Shaping a nanobody against the pilus protein TadE

An aspartate on a helix of TadE sits between two arginines and takes hydrogen bonds from both CDR1 and CDR2 of the starting nanobody. TadE, the target here, is a pilus assembly protein from Micrococcales. Every structure described, and every gain, loss or tie in binding, is an estimate from computation and has not been measured.

Target sequence: MLFFLAIVQLALAQHVRNTLIDAAASGARYGTLADRGSPDARDRTVQLITAALTPEFARDVETRETTYQGIRTLEVTVRAPLPVVGFIGPQALLEVKGHAAIQP

Starting nanobody: QVQLVESGGGLVQAGDSLRLSCAASGRTEIILTMGWFRQAPGKERERVASISSLGDVTDYADSVKGRFTISRDNAKRTLYLQMNTLKPEDTAVYYCAARTFPPTTYWGQGTQVTVSS

Co-folded model of the target and the binder:
């Protein structure tokens, strides 16, 4: 039934999105700890996504330093395909970001 | 367990170049982020440079940007630090570090770099 498949699609998309958000946030915080930086944030994010989902969702993890309300911030961006369950339609890309303040 | 062995240190004059190497050996743990740290006498250990598992993200301390280049060869499980335009302030023991999954940090024994004026 198409209605049931649509509900499953929404549930999968929400699960993936929430998992990516959590991984990006955790990776960003990890990269701001003492003796760590952007390479640590990137690698931690990839590992968290791979452990919770599959490596397919960890293929596009980027980092950058930015400023948020005057505070230096490490930003982790994850872009991944939207999971689909047999539906016809345009392929969508999930993009999520996680942030953590960089201590001076 | 992962073992890290640094090499390439020595005594050089200001303006010279050195290349440090760090060979990683050991068994089951996956090596992710690697980096170089240094500690001068009477000072705290500081991060010099770090590099992601695939080599696509690097980070450098401000004091070495433009002079030092970190790289890695994952086929050889070796980390490198090319140090150009060395200054006496770069004199320190240089340590290789590797972060693994599950999260553990392994340290090498260090290699001395001495830069005379």
């Amino acid at each position: 039934m198409l209605f049931f498949l649509a509900i499953v699609q929404l549930a999968l998309a929400q699960h993936v999105r929430n998992t990516l958000i959590d991984a990006a946030a955790s990776g960003a915080r990890y990269g701001t700890l003492a003796d760590r930086g952007s390479p640590d944030a990137r690698d931690r994010t990839v590992q968290l996504i791979t452990a919770a989902l599959t490596p397919e969702f960890a293929r596009d993890v980027e980092t950058r330093e930015t400023t948020y309300q005057g505070i230096r911030t490490l930003e982790v961006t994850v872009r991944a395909p939207l999971p689909v369950v047999g539906f016809i339609g345009p392929q969508a890309l999930l993009e999520v970001k996680g942030h953590a303040a960089i201590q001076p | 367990q992962v073992q890290l062995v640094e090499s390439g240190g020595g005594l050089v004059q200001a303006g010279d170049s050195l290349r440090l190497s760090c060979a990683a050996s050991g068994r089951t743990e996956i090596i992710l982020t690697m980096g170089w740290f240094r500690q001068a006498p009477g000072k705290e250990r500081e991060r010099v440079a770090s590099i992601s598992s695939l080599g696509d993200v690097t980070d450098y301390a401000d004091s070495v940007k433009g002079r030092f280049t970190i790289s890695r060869d994952n086929a050889k499980r070796t980390l490198y630090l090319q140090m150009n335009t060395l200054k006496p302030e770069d004199t320190a023991v240089y340590y290789c570090a590797a972060r693994t999954f599950p999260p553990t940090t392994y340290w090498g024994q260090g290699t001395q770099v001495t830069v005379s004026s």

Numbering runs sequentially along each chain and follows no antibody scheme. The aspartate is target D43, in a site that mixes charged residues with a proline, P39. Each step makes changes to the binder and is compared with the parent, the best design up to that point.

What does L32N+S53Y+D59V+R99Y do to the starting design?

Prediction: Affinity falls sharply, and the model finds no reliable pose. In the parent, binder L32 rests on target D43 and Q47, S53 hydrogen-bonds to D43, and D59 lies against P39. Binder R99 forms a salt bridge with target D40 and a hydrogen bond to the D35 backbone, despite pressing on positively charged R36. Tyrosine cannot supply that salt bridge, though any of these changes could be responsible.

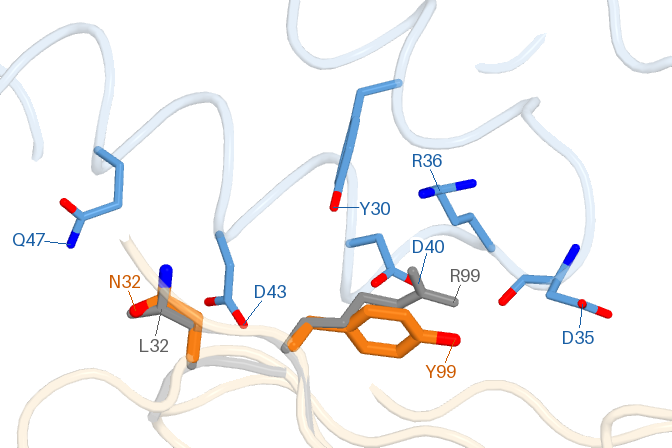
R99Y and L32N on the parent's pose near target D35, D40, D43 and Q47, with old side chains gray, new ones orange and target residues blue. Each close-up shows one of several predicted models, with close polar atoms joined by dashes; the description keeps to bonds found in a majority of the models.

How does T33W+D59Y compare?

Prediction: This is a far poorer predicted binder, with no settled placement. Binder T33 lies against target P39 and D40 and hydrogen-bonds to D43 through backbone and side chain. Tryptophan removes its hydroxyl, and large rings at both 33 and 59 may crowd target P39.

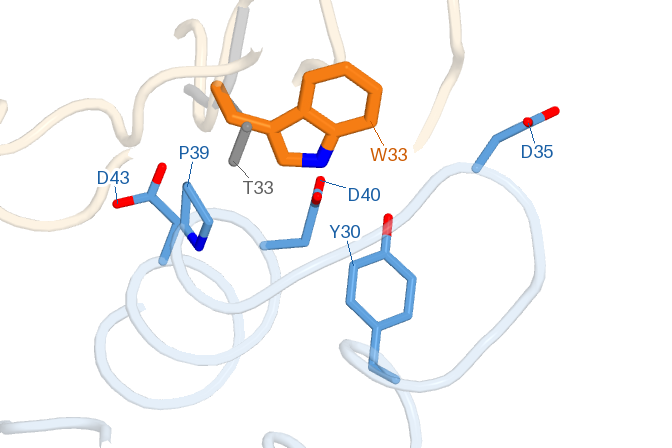
T33W on the parent's pose, beside target P39, D40 and D43.

What follows from I51L+S52D+S53R+R99I?

Prediction: Binding is expected to be much worse, and the pose is uncertain. Binder I51 only grazes target P39, while S52 sits against it. Aspartate at 52 would bring negative charge toward target D40 and D43, arginine replaces the hydrogen-bonding serine at 53, and isoleucine at 99 cannot pair with D40.

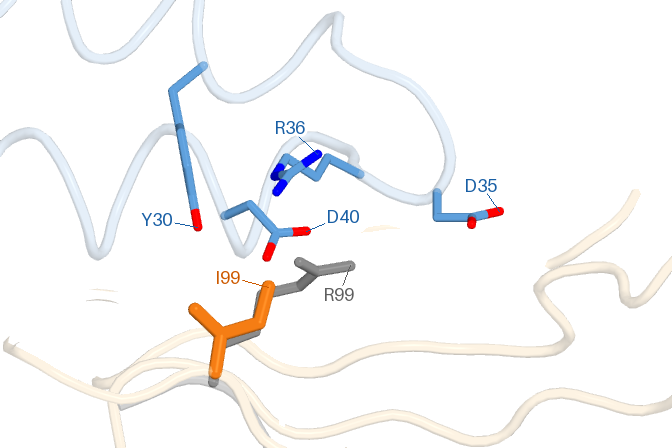
R99I on the parent's pose, near target D35, R36 and D40.

What is the effect of D56Q+P103Y?

Prediction: The pair is expected to reduce affinity greatly, leaving no dependable pose. Binder D56 forms a salt bridge with target R42, which neutral glutamine cannot keep. Binder P103 just brushes target R44. The lost charge is a plausible cause, but replacing proline may also reshape CDR3.

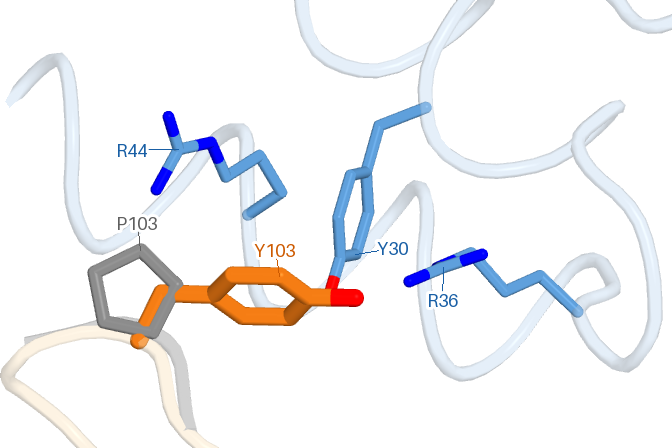
P103Y on the parent's pose, near target Y30, R36 and R44.

How does S50F+R99Q fare?

Prediction: Binding is greatly reduced, with no convincing arrangement of the chains. Binder S50 lies at the fringe of target P39 and D40, where phenylalanine may not fit. Glutamine at 99 can still donate hydrogen bonds but has no charge to offer target D40.

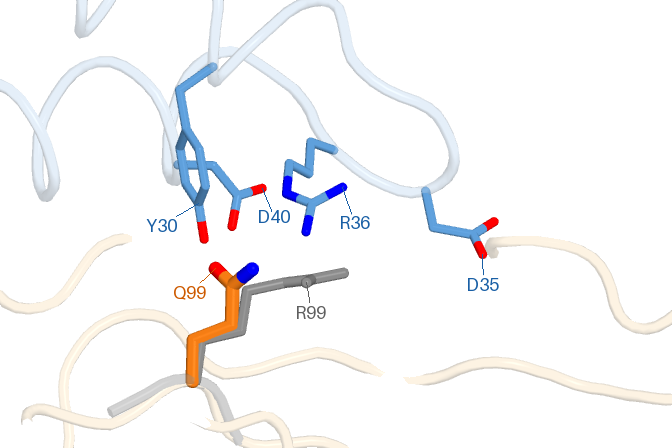
R99Q on the parent's pose, near target D35, R36 and D40.

What happens with L54R+F101Y?

Prediction: Affinity rises, and this design becomes the parent. Binder Y101 lies against target Q47 as phenylalanine did, and its hydroxyl may suit the polar surroundings. Binder L54 rested on target R42, whereas R54 puts a like charge near it, normally a penalty. These contacts do not explain the gain.

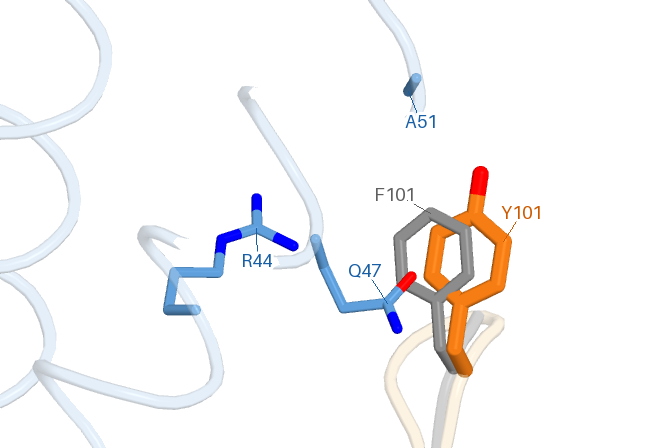
F101Y beside target R44, Q47 and A51.

Where does T33N+R99L lead?

Prediction: The variant is expected to bind far worse and cannot be placed reliably. Asparagine at binder 33 is polar but differs from threonine in shape, so it may miss target D43. Leucine at 99 can make neither the salt bridge to target D40 nor the side-chain hydrogen bond to D35.

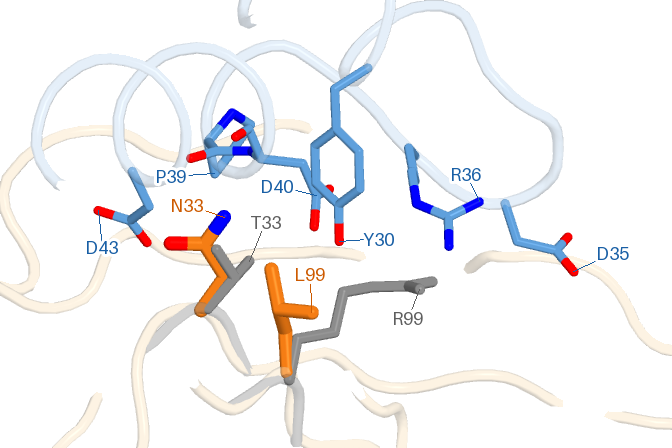
T33N and R99L on the parent's pose, near target D35, P39, D40 and D43.

What comes of I51V+V57D?

Prediction: Binding is essentially unchanged, so the parent stays. Binder 51 still only grazes target P39. Binder D57 keeps valine's contacts with target S38, P39 and R42 and adds hydrogen bonds to S38 and T63, while binder L32 loses touch with target Q47. The cost of stripping water from a carboxylate may offset the new bonds.

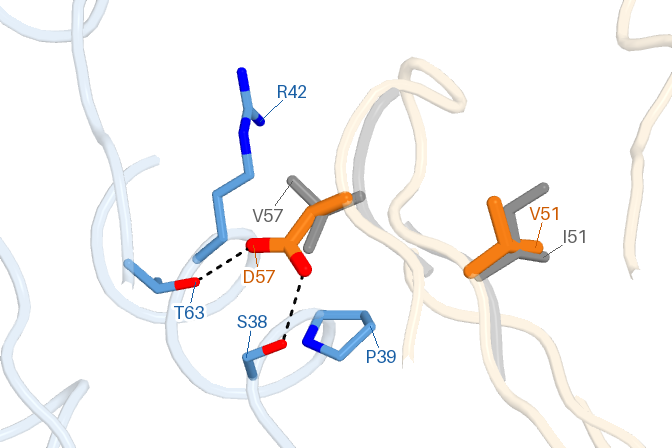
V57D and I51V with target S38, P39, R42 and T63.

How does S52L+R54P+V57I+R99K perform?

Prediction: Affinity falls steeply, and no trustworthy pose emerges. Leucine adds bulk at binder 52 beside target P39, proline constrains CDR2, and isoleucine slightly enlarges 57. Lysine keeps the charge at 99 but lacks arginine's broad hydrogen-bonding head, which may be needed to reach both target D35 and D40. Its effect cannot be separated from the others.

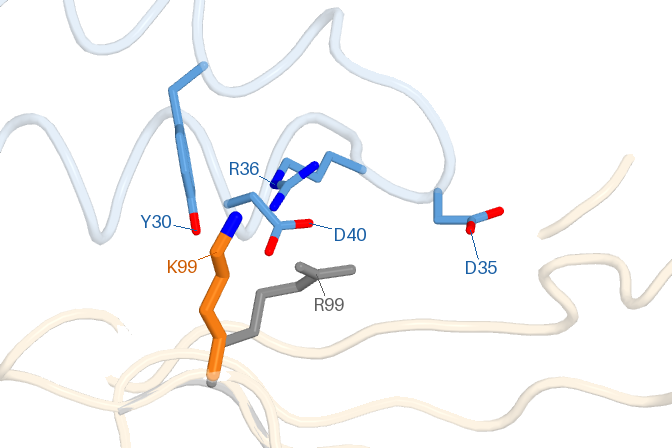
R99K on the parent's pose, near target D35, R36 and D40.

What does E29D+V57M+T58S+P103D bring?

Prediction: This is a better predicted binder, and all four changes pass into the new parent. Binder D103 gains a salt bridge with target R36 and lies against Y30, hydrogen-bonding to it. The longer M57 keeps valine's contacts and reaches target T63. Binder 29 still has no lasting contact, and 58 still just skims target P39.

Elsewhere, binder R54 gains a hydrogen bond to the target A58 backbone, Y101 settles against target R44, and the P102 backbone hydrogen-bonds to R44. The interface seems to broaden on both sides, though no single change can take the credit.

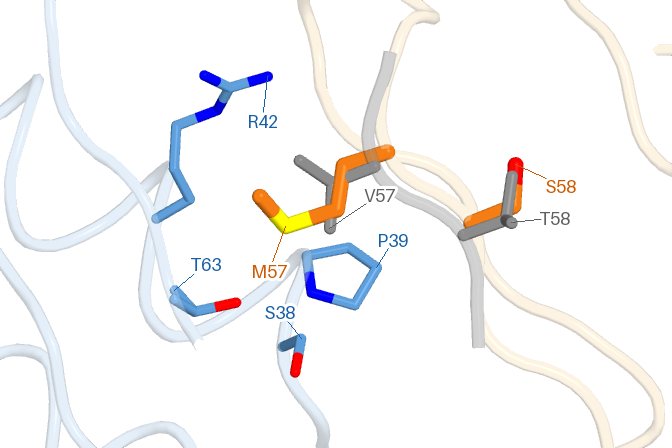
V57M and T58S with target S38, P39, R42 and T63.

What results from L32W+R54Y+D59E+Y101K?

Prediction: Binding is much reduced, with the pose unresolved. Binder L32 against target D43 and binder D59 against P39 both grow larger. Tyrosine at 54 probably cannot reproduce arginine's hydrogen bonds to the backbone of target A58 and R59. Lysine at 101 removes a ring resting on target R44, Q47 and L48 and brings positive charge near R44.

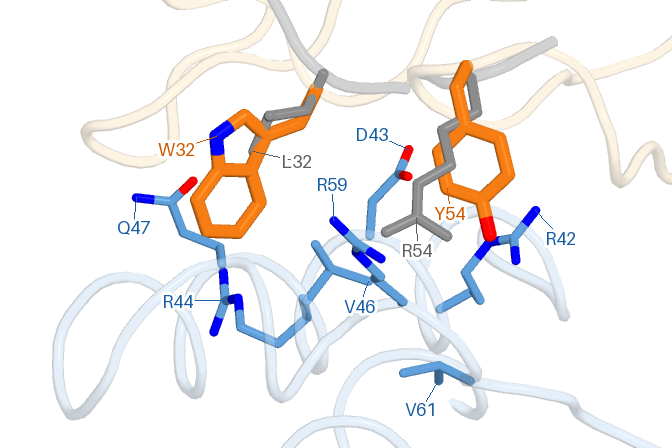
R54Y and L32W on the parent's pose, near target R42, D43, Q47 and R59.

How does M57Q+R99H+Y101V+D103Y turn out?

Prediction: Affinity drops a long way, and the modelled interface thins. Binder Q57 touches only target R42. H99 stays against target R36 but loses the bonds to D35 and D40, and V101 scarcely reaches target Q47. Binder Y103 lies on target Y30 and R44 and hydrogen-bonds to R44, but gives up the R36 salt bridge. Binder L32 also leaves target D43. The losses appear to outweigh the new contacts.

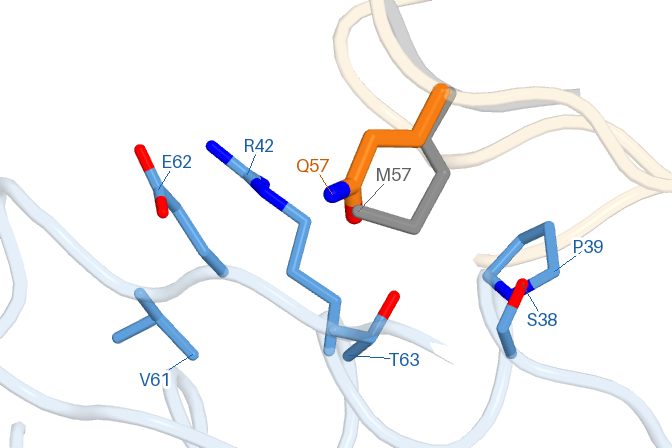
M57Q among target S38, P39, R42 and T63.

What is the outcome of S52N+P102E?

Prediction: The design is expected to bind much worse. Binder N52 still meets target P39, but E102 loses proline's backbone hydrogen bond to target R44 and forms no lasting salt bridge in exchange. Binder Y101 also leaves R44, and R54 loses its bond to target A58. Proline may hold CDR3 in shape, although the larger residue at 52 could contribute to the loss.

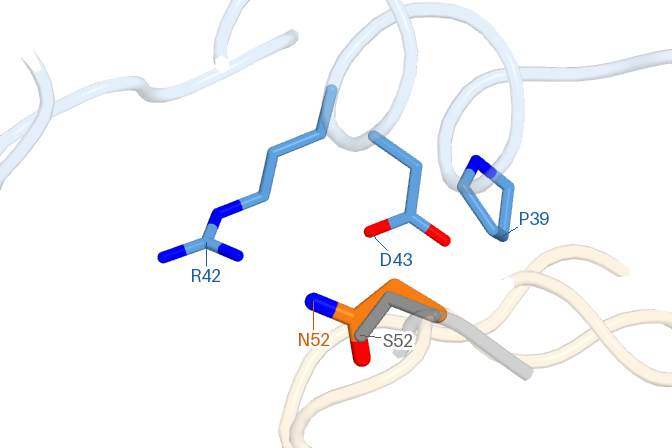
S52N beside target P39, R42 and D43.

What about T33N+S58T+Y101T+D103Y?

Prediction: It is a much poorer predicted binder, without a credible pose. Binder 58 merely returns to its starting threonine. Asparagine again disturbs binder 33 at target D43, threonine at 101 is probably too short to span target R44, Q47 and L48, and tyrosine at 103 removes the charge facing target R36.

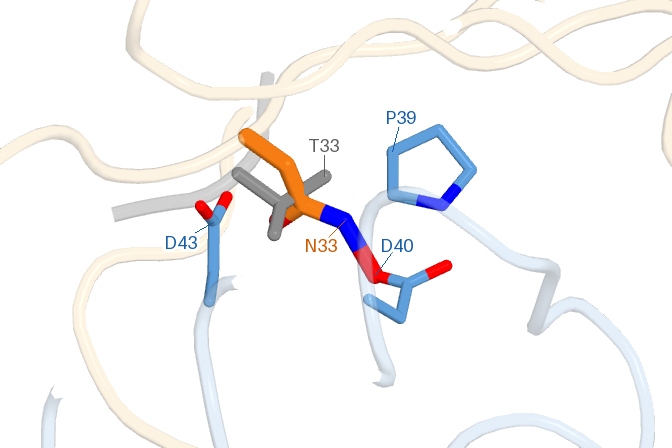
T33N beside target P39, D40 and D43.

What does S52G+S53N+R54V+D56H do?

Prediction: These CDR2 changes are expected to reduce affinity severely, and the placement is unclear. Glycine removes the side chain facing target P39, and asparagine alters the hydrogen-bond partner of D43. Valine cannot make arginine's bonds to the target A58 and R59 backbone, and histidine lacks the negative charge for target R42.

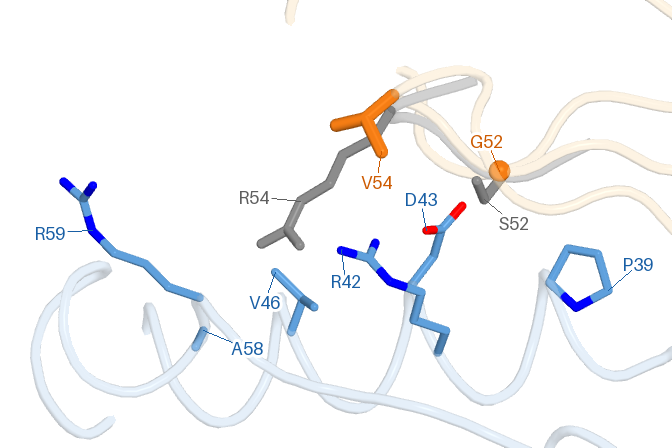
R54V and S52G near target P39, R42, A58 and R59.

How does R54W+M57Y measure up?

Prediction: Affinity falls, though less drastically. Binder W54 rests on target R42, relieving the like-charge pairing but losing the backbone bonds to target A58 and R59. Binder Y57 keeps target P39, R42 and T63, and trades S38 for E62. The added aromatic surface apparently does not repay what is lost.

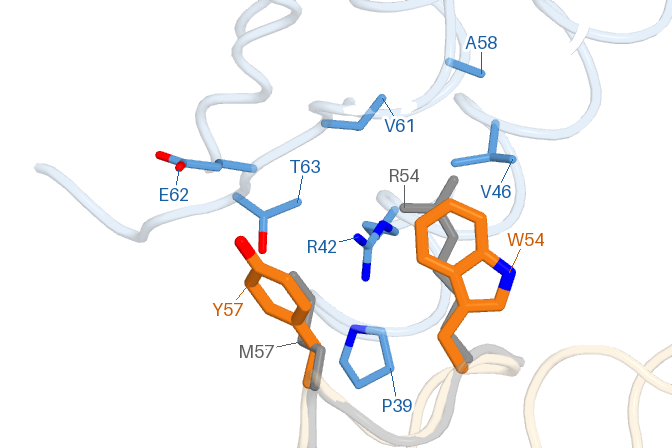
M57Y and R54W with target P39, R42, A58, E62 and T63.

What happens with S50A+D103Y?

Prediction: Binding stays about level, and the parent is kept. Binder A50 still grazes target P39. Binder Y103 exchanges the R36 salt bridge and Y30 hydrogen bond for packing against target Y30 and L33. Meanwhile, binder R47 gains a salt bridge to target D40, and R54 touches target V46. Tyrosine can therefore be tolerated at 103, suggesting that the earlier losses involving it owed much to accompanying changes.

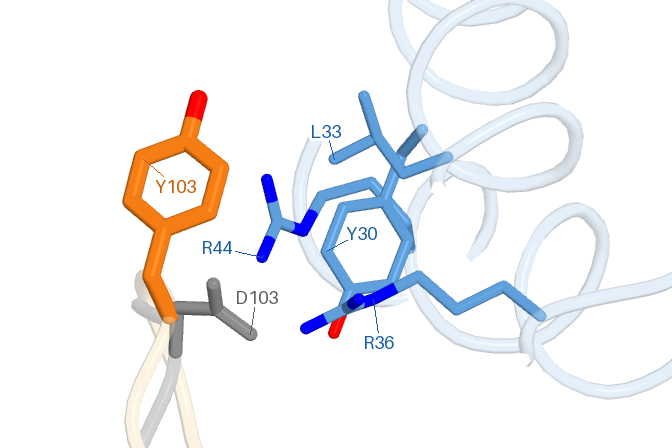
D103Y among target Y30, L33, R36 and R44.

The best design overall carries E29D+L54R+V57M+T58S+F101Y+P103D. It is predicted to bind far better than the start, with a confidently modelled interface.

Final nanobody: QVQLVESGGGLVQAGDSLRLSCAASGRTDIILTMGWFRQAPGKERERVASISSRGDMSDYADSVKGRFTISRDNAKRTLYLQMNTLKPEDTAVYYCAARTYPDTTYWGQGTQVTVSS

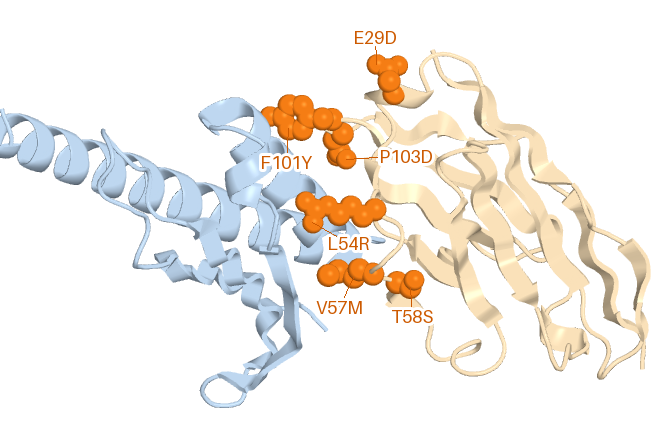
The final complex, with the target pale blue, the binder pale orange and side chains that differ from the start as orange spheres.

What does this target want from a binder?

The predictions favor a core of small polar residues and matched charges: binder T33 and S53 hydrogen-bonding to target D43, S52 against P39, D56 paired with R42, and R99 reaching D35 and D40. Every variant that alters one of these is a far poorer predicted binder, though each also carries other changes.

Around that core, they favor arginine at binder 54 to reach the target A58 and R59 backbone, flexible methionine at 57 across target S38, P39, R42 and T63, tyrosine at 101 along target R44, Q47 and L48, and proline at 102. Binder 103 has more latitude, taking aspartate for target R36 and Y30 or, alongside S50A, tyrosine.

The predictions argue against crowding target P39 and D43 with bulky residues at binder 32, 33, 52, 53 or 59, removing the charge at 56, replacing arginine at 99, or giving up the ring at 101.